# Side-chain swaps in a minibinder against ribosomal protein bL9

The target is large ribosomal subunit protein bL9.

Target sequence: MNVILLDKIANLGSLGDQVSVKSGYARNFLFPQGKAVPATKSNVDLFEQRRAEYEAKLADQLAAAQARAEKVNALDAVTIASKAGDEGKLFGSIGTRDIADAVTAAGVEVKKSEVLMPHGTLREVGEFDIELHLHADVFANITLKVVPAE

Starting binder sequence: SRAFYENMSKELYEKIADYVQELDEVLMALRAEGRDKDADLVMELLNLLFEVLEYGPDEVRFEEMFAVIERIEDKEIAKEAIETIEKLKRRALQ

In silico complex, binder last:
Amino acid sequence: MNVILLDKIANLGSLGDQVSVKSGYARNFLFPQGKAVPATKSNVDLFEQRRAEYEAKLADQLAAAQARAEKVNALDAVTIASKAGDEGKLFGSIGTRDIADAVTAAGVEVKKSEVLMPHGTLREVGEFDIELHLHADVFANITLKVVPAE
Amino acid sequence: SRAFYENMSKELYEKIADYVQELDEVLMALRAEGRDKDADLVMELLNLLFEVLEYGPDEVRFEEMFAVIERIEDKEIAKEAIETIEKLKRRALQ
Repeated sequence: MNVILLDKIANLGSLGDQVSVKSGYARNFLFPQGKAVPATKSNVDLFEQRRAEYEAKLADQLAAAQARAEKVNALDAVTIASKAGDEGKLFGSIGTRDIADAVTAAGVEVKKSEVLMPHGTLREVGEFDIELHLHADVFANITLKVVPAE
Repeated sequence: SRAFYENMSKELYEKIADYVQELDEVLMALRAEGRDKDADLVMELLNLLFEVLEYGPDEVRFEEMFAVIERIEDKEIAKEAIETIEKLKRRALQ
């Protein structure tokens, strides 16, 4: 189905682009989250009448994401304690939710979905550079210290 | 990183989008039959696939998908999901 994008979406397009997508993706994700509308004649016309409003809204969202990134980048190292064996291997693992909760507890609200872990969960003690994807065009980094729990 | 974000090919995007469509049909069938526990788990799997479409693939998303699939009671749905997600993971992280 054809949709008009109301947001910049990675790998899909930019504000006002008309793109073809699978209906399940639109119904379950794009429409409920206000990221697109069906590309009907009336919606195309309404979008063009309100383009400046959408541009202003996205500029505000970008500015908010940049401010959040500055706060994240200014954080001291974030520490998670986890049970570990003699060789520093964790009994469990540390995933995106654990990291998001730790960053949020450190003073900057971060969702699980915003945490990038390209190499999988963490299974050992150490220091790790964790990247956050806060907005389509905004990234931030933290230093995560995984330490043995008592 | 941005490198992982930029590595999603058009082919991978289309394969994920096709599977999203299949899971949407499974979700609708499960809801129509009153099988809400498995329907909720299929919706969790859909949400993880949406994260991959939006933020790019990474290994932790696929690990979370397998964890969700393990909780699915319908063995045919779980088997097909495992096979499909393994294929997608290999294409995404090779």

The structures here are computed rather than measured, so read every effect on binding as a prediction.

## 1. D24N

Binder Asp24, on helix 2, rests against target Gly24, forms a salt bridge with Arg27 and hydrogen-bonds to Asn28. Swapping it for asparagine is predicted to be severely damaging, and the parent sequence stays unchanged.

The variant has no reliable placement on the target. Asparagine keeps roughly the shape of aspartate but drops the charge, which suggests that the pairing with target Arg27 matters.

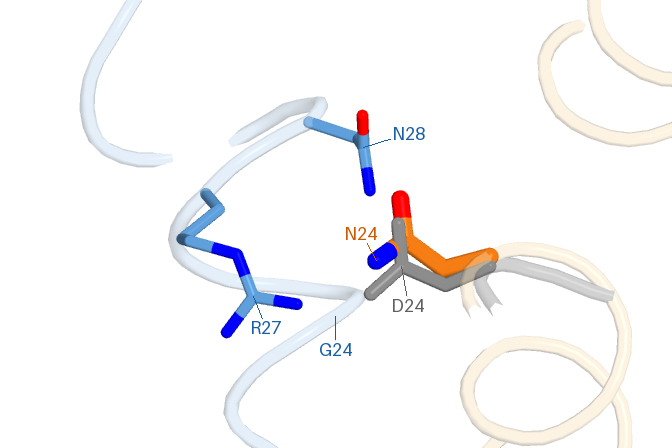
D24N is laid onto the parent's pose near target Gly24, Arg27 and Asn28, with the old side chain gray, the new one orange and target residues blue. These views use one predicted model apiece and draw its polar contacts as dashes; the text goes by what most predictions agree on, which may be fewer bonds.

## 2. D24T

Threonine now replaces the same binder aspartate, the partner of target Gly24, Arg27 and Asn28. This swap is also predicted to be highly damaging and is dropped.

No dependable bound structure emerges. Threonine can hydrogen-bond, but its short, neutral side chain probably cannot stand in for a carboxylate facing arginine.

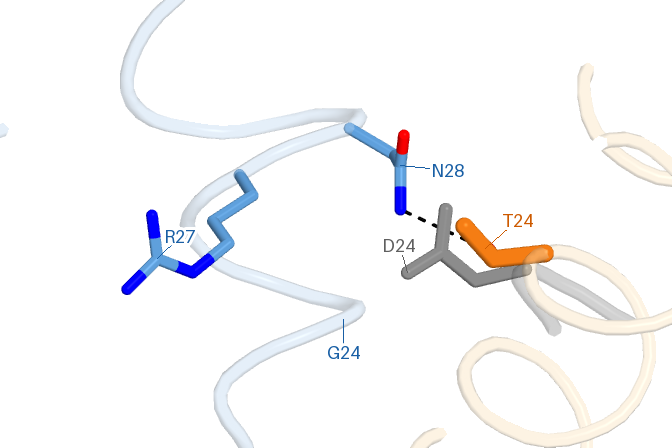
D24T is shown with target Gly24, Arg27 and Asn28.

## 3. Y5L+L27Y+F50R+E63I

Binder Tyr5 lies against target His133, and binder Phe50 against target Tyr25, Asn28 and Phe29. The binder's Leu27 only grazes target Asn28, as its Glu63 does target Gly120, Thr121 and Arg123. Together the swaps are predicted to be severely damaging, and none is kept.

The binder's position becomes too uncertain for contacts to be read. Putting a charged arginine against an aromatic patch is a plausible cause, though its effect cannot be separated from the others.

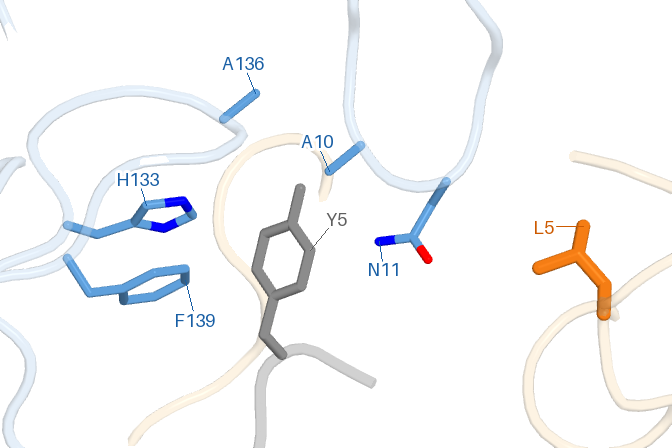
Y5L is overlaid on the parent's pose beside target Ala10, Asn11, His133, Ala136 and Phe139.

## 4. D24V

This variant puts valine in place of binder Asp24, which bonds to target Arg27 and Asn28. The prediction is a strongly damaging effect, so aspartate stays.

Again the binder cannot be placed with confidence. Valine's side chain offers neither charge nor hydrogen bonds, a likely mismatch for this polar spot.

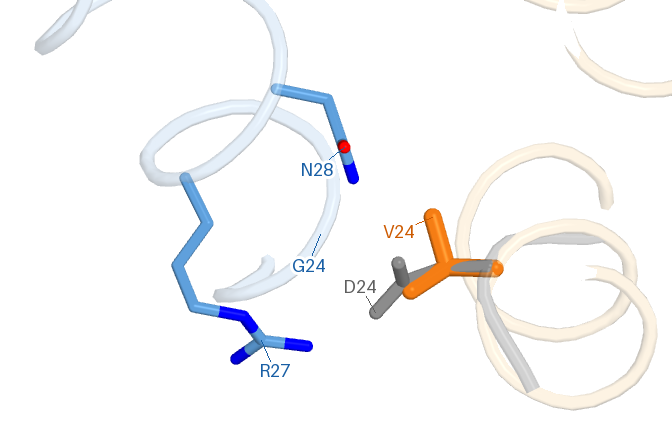
D24V is superimposed on the parent's pose with target Gly24, Arg27 and Asn28.

## 5. N7A

Asn7, on binder helix 1, has no lasting contact with the target. Alanine is predicted to be tolerated, with essentially no change, and the parent sequence is retained.

The new residue makes no consistent contact either, which probably explains the neutral result.

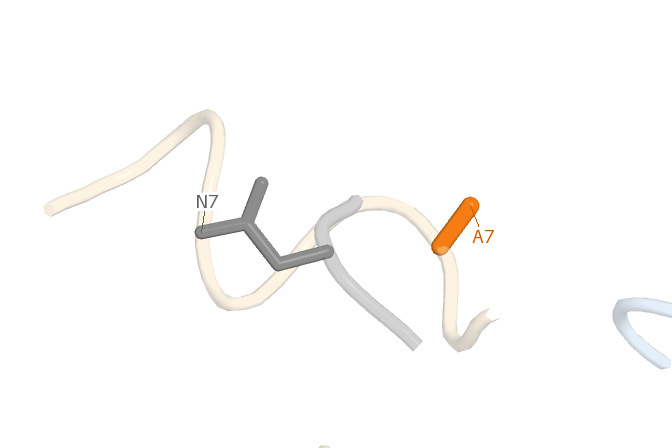
N7A is shown with the old binder laid onto the new pose and no target residue near enough to draw.

## 6. Y13F+A17L+F50P+V60S

Binder Tyr13 brushes target Asn11, Leu12, Val21 and Tyr25, and binder Ala17 just reaches target Lys22. The binder's Phe50 covers target Tyr25, Asn28 and Phe29, while its Val60 sits against target Thr96, Met117 and Gly120. The combination is predicted to be tolerated but brings no net gain, so it is not adopted.

Binder Phe13 now meets target Asn11, and binder Leu17 meets target Tyr25. Meanwhile, binder Pro50 holds only target Phe29, and binder Ser60 hardly reaches valine's former partners. Gains and losses may be cancelling, so a neutral group need not consist of neutral swaps.

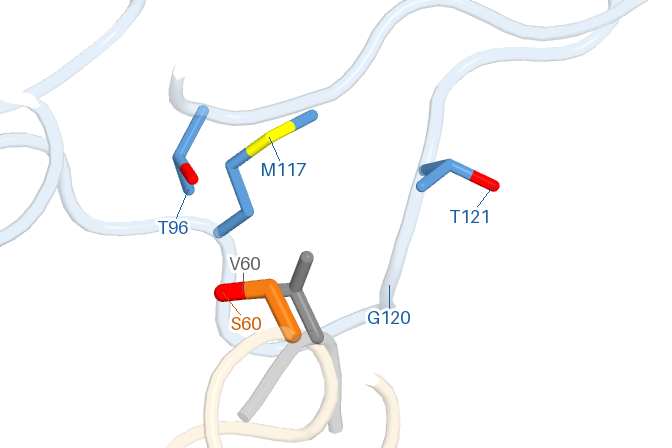
V60S appears with target Thr96, Met117, Gly120 and Thr121.

## 7. Y13F

Here the only change is removal of the hydroxyl from binder Tyr13, on helix 2, which skims target Asn11, Leu12, Val21 and Tyr25. The swap is predicted to be advantageous and enters the parent sequence.

Binder Phe13 settles against target Asn11 and Tyr25. With no hydroxyl needing room or a hydrogen-bond partner, the ring can probably lie closer.

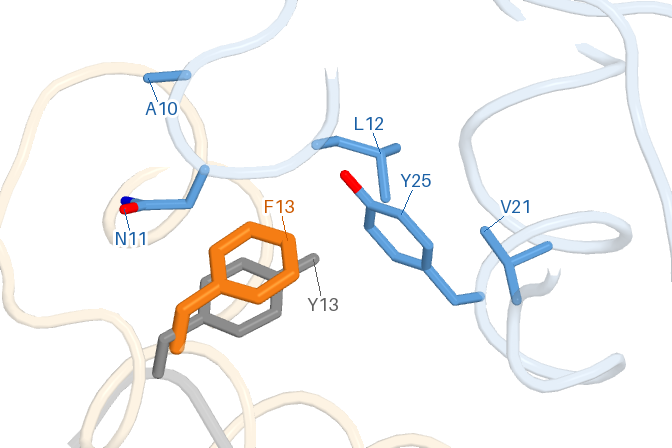
Y13F is drawn among target Ala10, Asn11, Leu12, Val21 and Tyr25.

## 8. F50Y

The reverse chemical change adds a hydroxyl to binder Phe50, on helix 3, where it contacts target Tyr25, Asn28 and Phe29. Tyrosine is predicted to be damaging, and phenylalanine remains.

The new ring touches the same residues, so the contacts do not explain the loss. One possibility is the cost of partly burying a polar group.

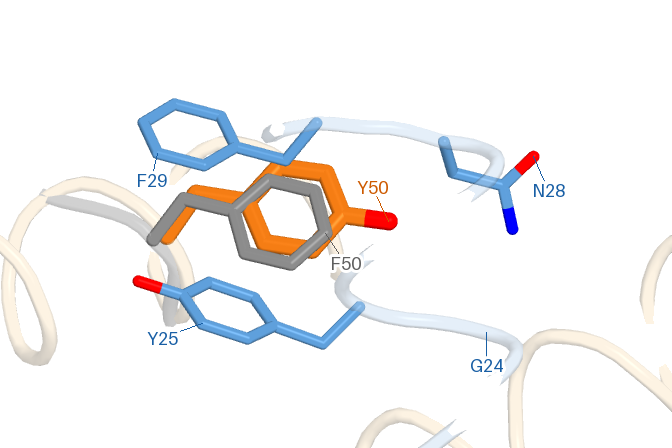
F50Y is shown beside target Gly24, Tyr25, Asn28 and Phe29.

## 9. Y5N

In the current parent sequence, Tyr5 on binder helix 1 leans on target Leu116. Replacing it with asparagine is predicted to be tolerated, without benefit, and the swap is not carried forward.

Binder Asn5 touches target Phe139 instead. Trading one contact for another with so little effect suggests that this position does not need a ring.

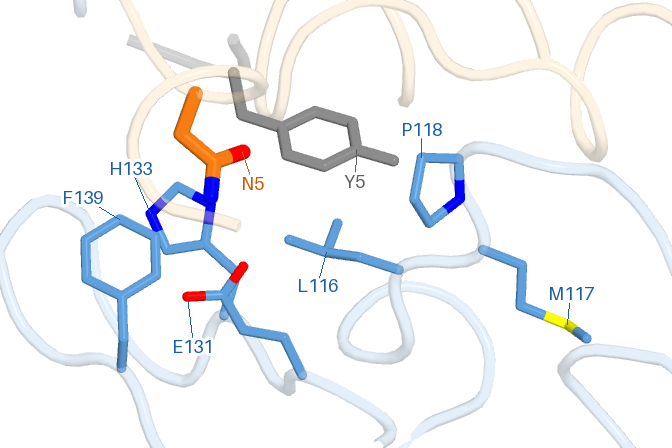
Y5N appears near target Leu116, Met117, Pro118, Glu131, His133 and Phe139.

## 10. D24E

Glutamate lengthens binder Asp24 by one carbon while keeping the charge it presents to target Gly24, Arg27 and Asn28. This is predicted to be damaging, though not severely, and the parent sequence stands.

Binder Glu24 retains the salt bridge to target Arg27 and the hydrogen bond to Asn28, but rests on Asn28 rather than Gly24. Binder Phe13 also loses target Asn11, and binder Val20 and Phe50 lose target Tyr25. The longer acid seems to keep its bonds at the expense of nearby packing, implying that length matters as well as charge.

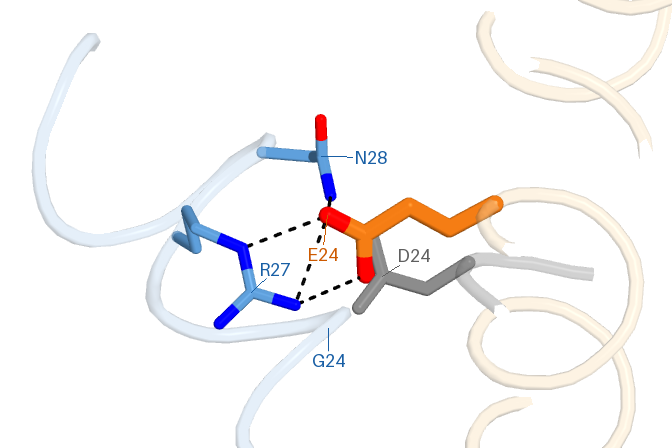
D24E is drawn with target Gly24, Arg27 and Asn28.

## 11. S9N+Q21T+D24H+F50I

Binder Ser9 grazes target Asn11, while binder Gln21 contacts target Lys22 and hydrogen-bonds to Ser23 and Gly24. The binder's Asp24 bonds to target Arg27 and Asn28, and its Phe50 spans target Tyr25, Asn28 and Phe29. Predicted to be damaging, this variant is set aside.

The binder shifts on the target. Its Asn9 remains marginal, its Thr21 hydrogen-bonds to target Asn28, its His24 finds no steady partner and its Ile50 keeps only target Phe29. The salt bridge from binder Glu54 to target Lys35 also goes. New contacts in the shifted pose apparently fall short of these losses, but no single swap can be blamed.

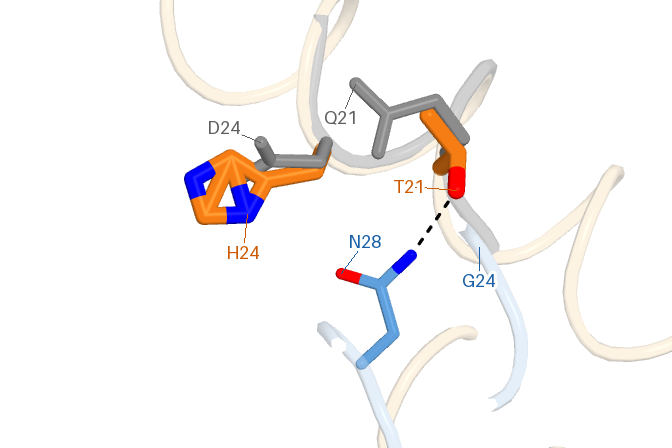
Q21T and D24H are shown with target Gly24 and Asn28, with the old binder laid onto the new pose.

## 12. E59I

Glu59, at the start of binder helix 4, lies along target loop residues His119 and Gly120. Isoleucine is predicted to be tolerated, leaving binding about level, and is not kept.

Binder Ile59 holds only target His119. Elsewhere, binder Phe4 gains contact with target Pro118, while binder Arg61 loses its hydrogen bond to the backbone of target Val115. The negative charge at position 59 appears dispensable.

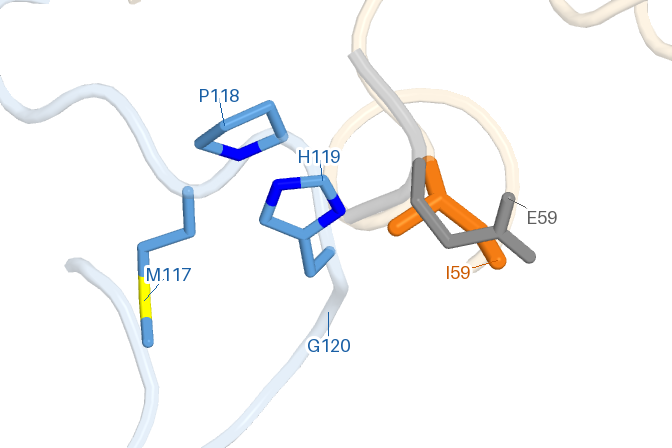
E59I is shown alongside target Met117, Pro118, His119 and Gly120.

## 13. R2S+Q21E+M28D+M43Q

Binder Arg2 rests on target Phe139, and binder Gln21 engages target Lys22, Ser23 and Gly24. Binder Met28 and Met43 lightly touch target Arg27 and Asn28, respectively. The set is predicted to be tolerated with little overall change, so the parent sequence continues as it is.

Binder Ser2 keeps target Phe139 and adds a backbone hydrogen bond to Glu131. Binder Glu21 bonds to target Ser23 and Gly24 but leaves Lys22, and binder Gln43 makes no lasting contact. Binder Asp28 gains a salt bridge to target Arg27. An added ion pair need not improve a design, perhaps because charged groups give up water to form it.

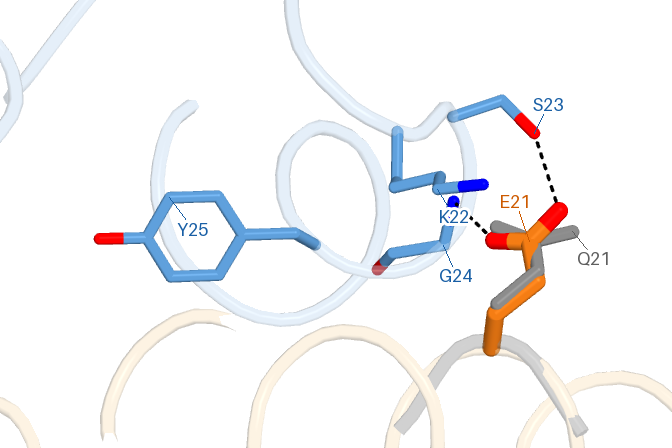
Q21E is drawn with target Lys22, Ser23, Gly24 and Tyr25.

## 14. Q21E+A29E+V60T+E80K

Binder Gln21 contacts target Lys22, Ser23 and Gly24, and binder Val60 presses on target Thr96 and Met117. Binder Ala29 and Glu80 have no regular target partners. This combination is predicted to be advantageous, and all four swaps join the parent sequence.

Binder Glu21 keeps target Lys22 and Ser23 and hydrogen-bonds to the backbone of Gly24 and Tyr25. These lie at the start of a target helix, where free backbone NH groups suit a carboxylate. Binder Thr60 adds contact with target Gly120, while binder Glu29 and Lys80 stay uninvolved. Q21E was also part of the previous, neutral variant, and no variant isolates it, so the credit belongs to the group.

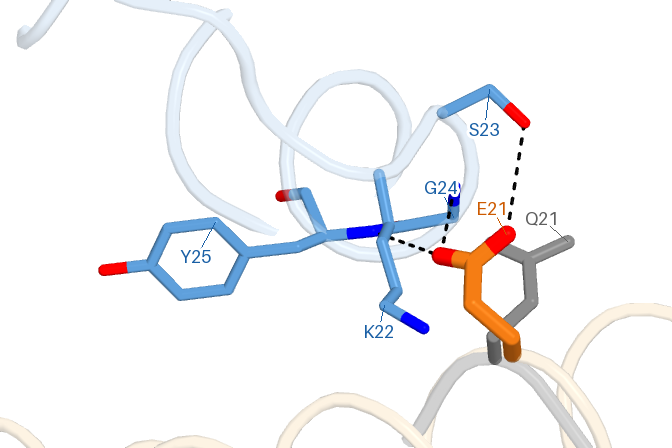
Q21E in this variant appears beside target Lys22, Ser23, Gly24 and Tyr25.

## 15. A17L

Ala17, on binder helix 2, makes only glancing contact with target Lys22. Leucine here is predicted to be advantageous and is carried forward.

Binder Leu17 reaches target Tyr25, although binder Phe13 gives up its own contact with that ring. The larger nonpolar side chain probably fills space that alanine leaves open. Y13F and A17L each help as single swaps, which supports the idea that F50P, V60S or both offset them in variant 6.

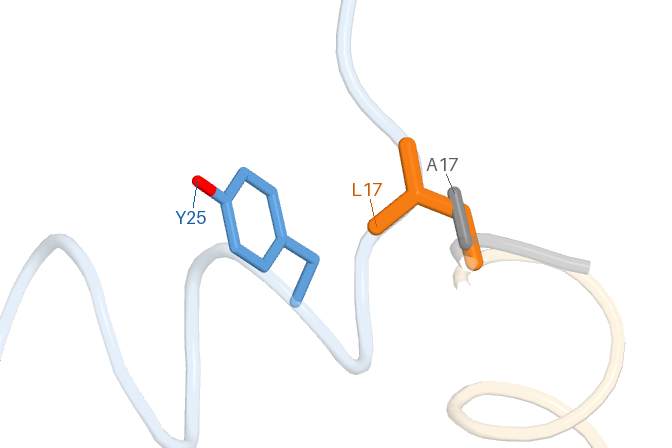
A17L is shown with target Tyr25.

## 16. K10R

Lys10, on binder helix 2, only just reaches target Asn11. The swap to arginine is predicted to be tolerated, with no clear difference, so lysine stays.

Binder Arg10 hydrogen-bonds to the backbone of target Asn11. That bond may be worth little because water competes for it and a flexible side chain must be held still.

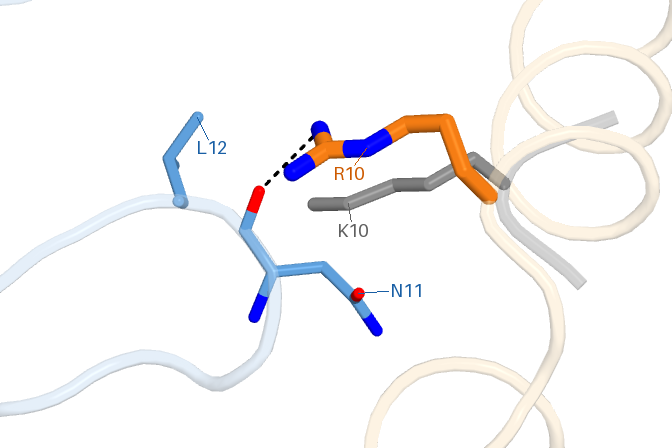
K10R is drawn near target Asn11 and Leu12.

## The resulting design and what bL9 wants

The best design carries Y13F+A17L+Q21E+A29E+V60T+E80K, from variants 7, 14 and 15. Relative to the start, this set is predicted to be strongly advantageous, and its interface is modeled with confidence.

Final binder sequence: SRAFYENMSKELFEKILDYVEELDEVLMELRAEGRDKDADLVMELLNLLFEVLEYGPDETRFEEMFAVIERIEDKEIAKKAIETIEKLKRRALQ

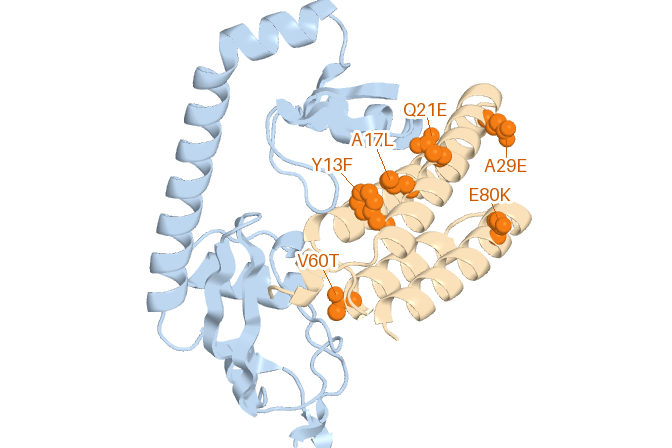
The final complex shows the target in pale blue and the binder in pale orange, with side chains that differ from the start as orange spheres.

The predictions favor a binder that fits closely around the target helix beginning at Ser23. The clearest preference is aspartate at binder position 24, a short acid facing target Arg27 and Asn28. Nonpolar side chains are favored nearby: binder Phe13 against target Asn11, binder Leu17 against target Tyr25, and binder Phe50 across target Tyr25, Asn28 and Phe29. Binder Val20 and Leu53, never varied, complete the packing around target Tyr25.

Glutamate at binder position 21 suits the exposed backbone of target Gly24 and Tyr25, and threonine at 60 fits against target Thr96, Met117, Gly120 and Thr121, though both are supported only as part of a group. The modeled interface also includes salt bridges from binder Asp18, Glu54 and Glu64 to target Lys22, Lys35 and Lys112, respectively. Binder Tyr55 lies against target Ser113 and His133, and binder Asp58 and Arg61 hydrogen-bond to the target backbone. These supporting positions remain untested.

The predictions argue against neutralizing or lengthening binder Asp24 and against a hydroxyl on the ring at binder position 13 or 50. They show little preference among the side chains tried singly at binder positions 5, 7, 10 and 59.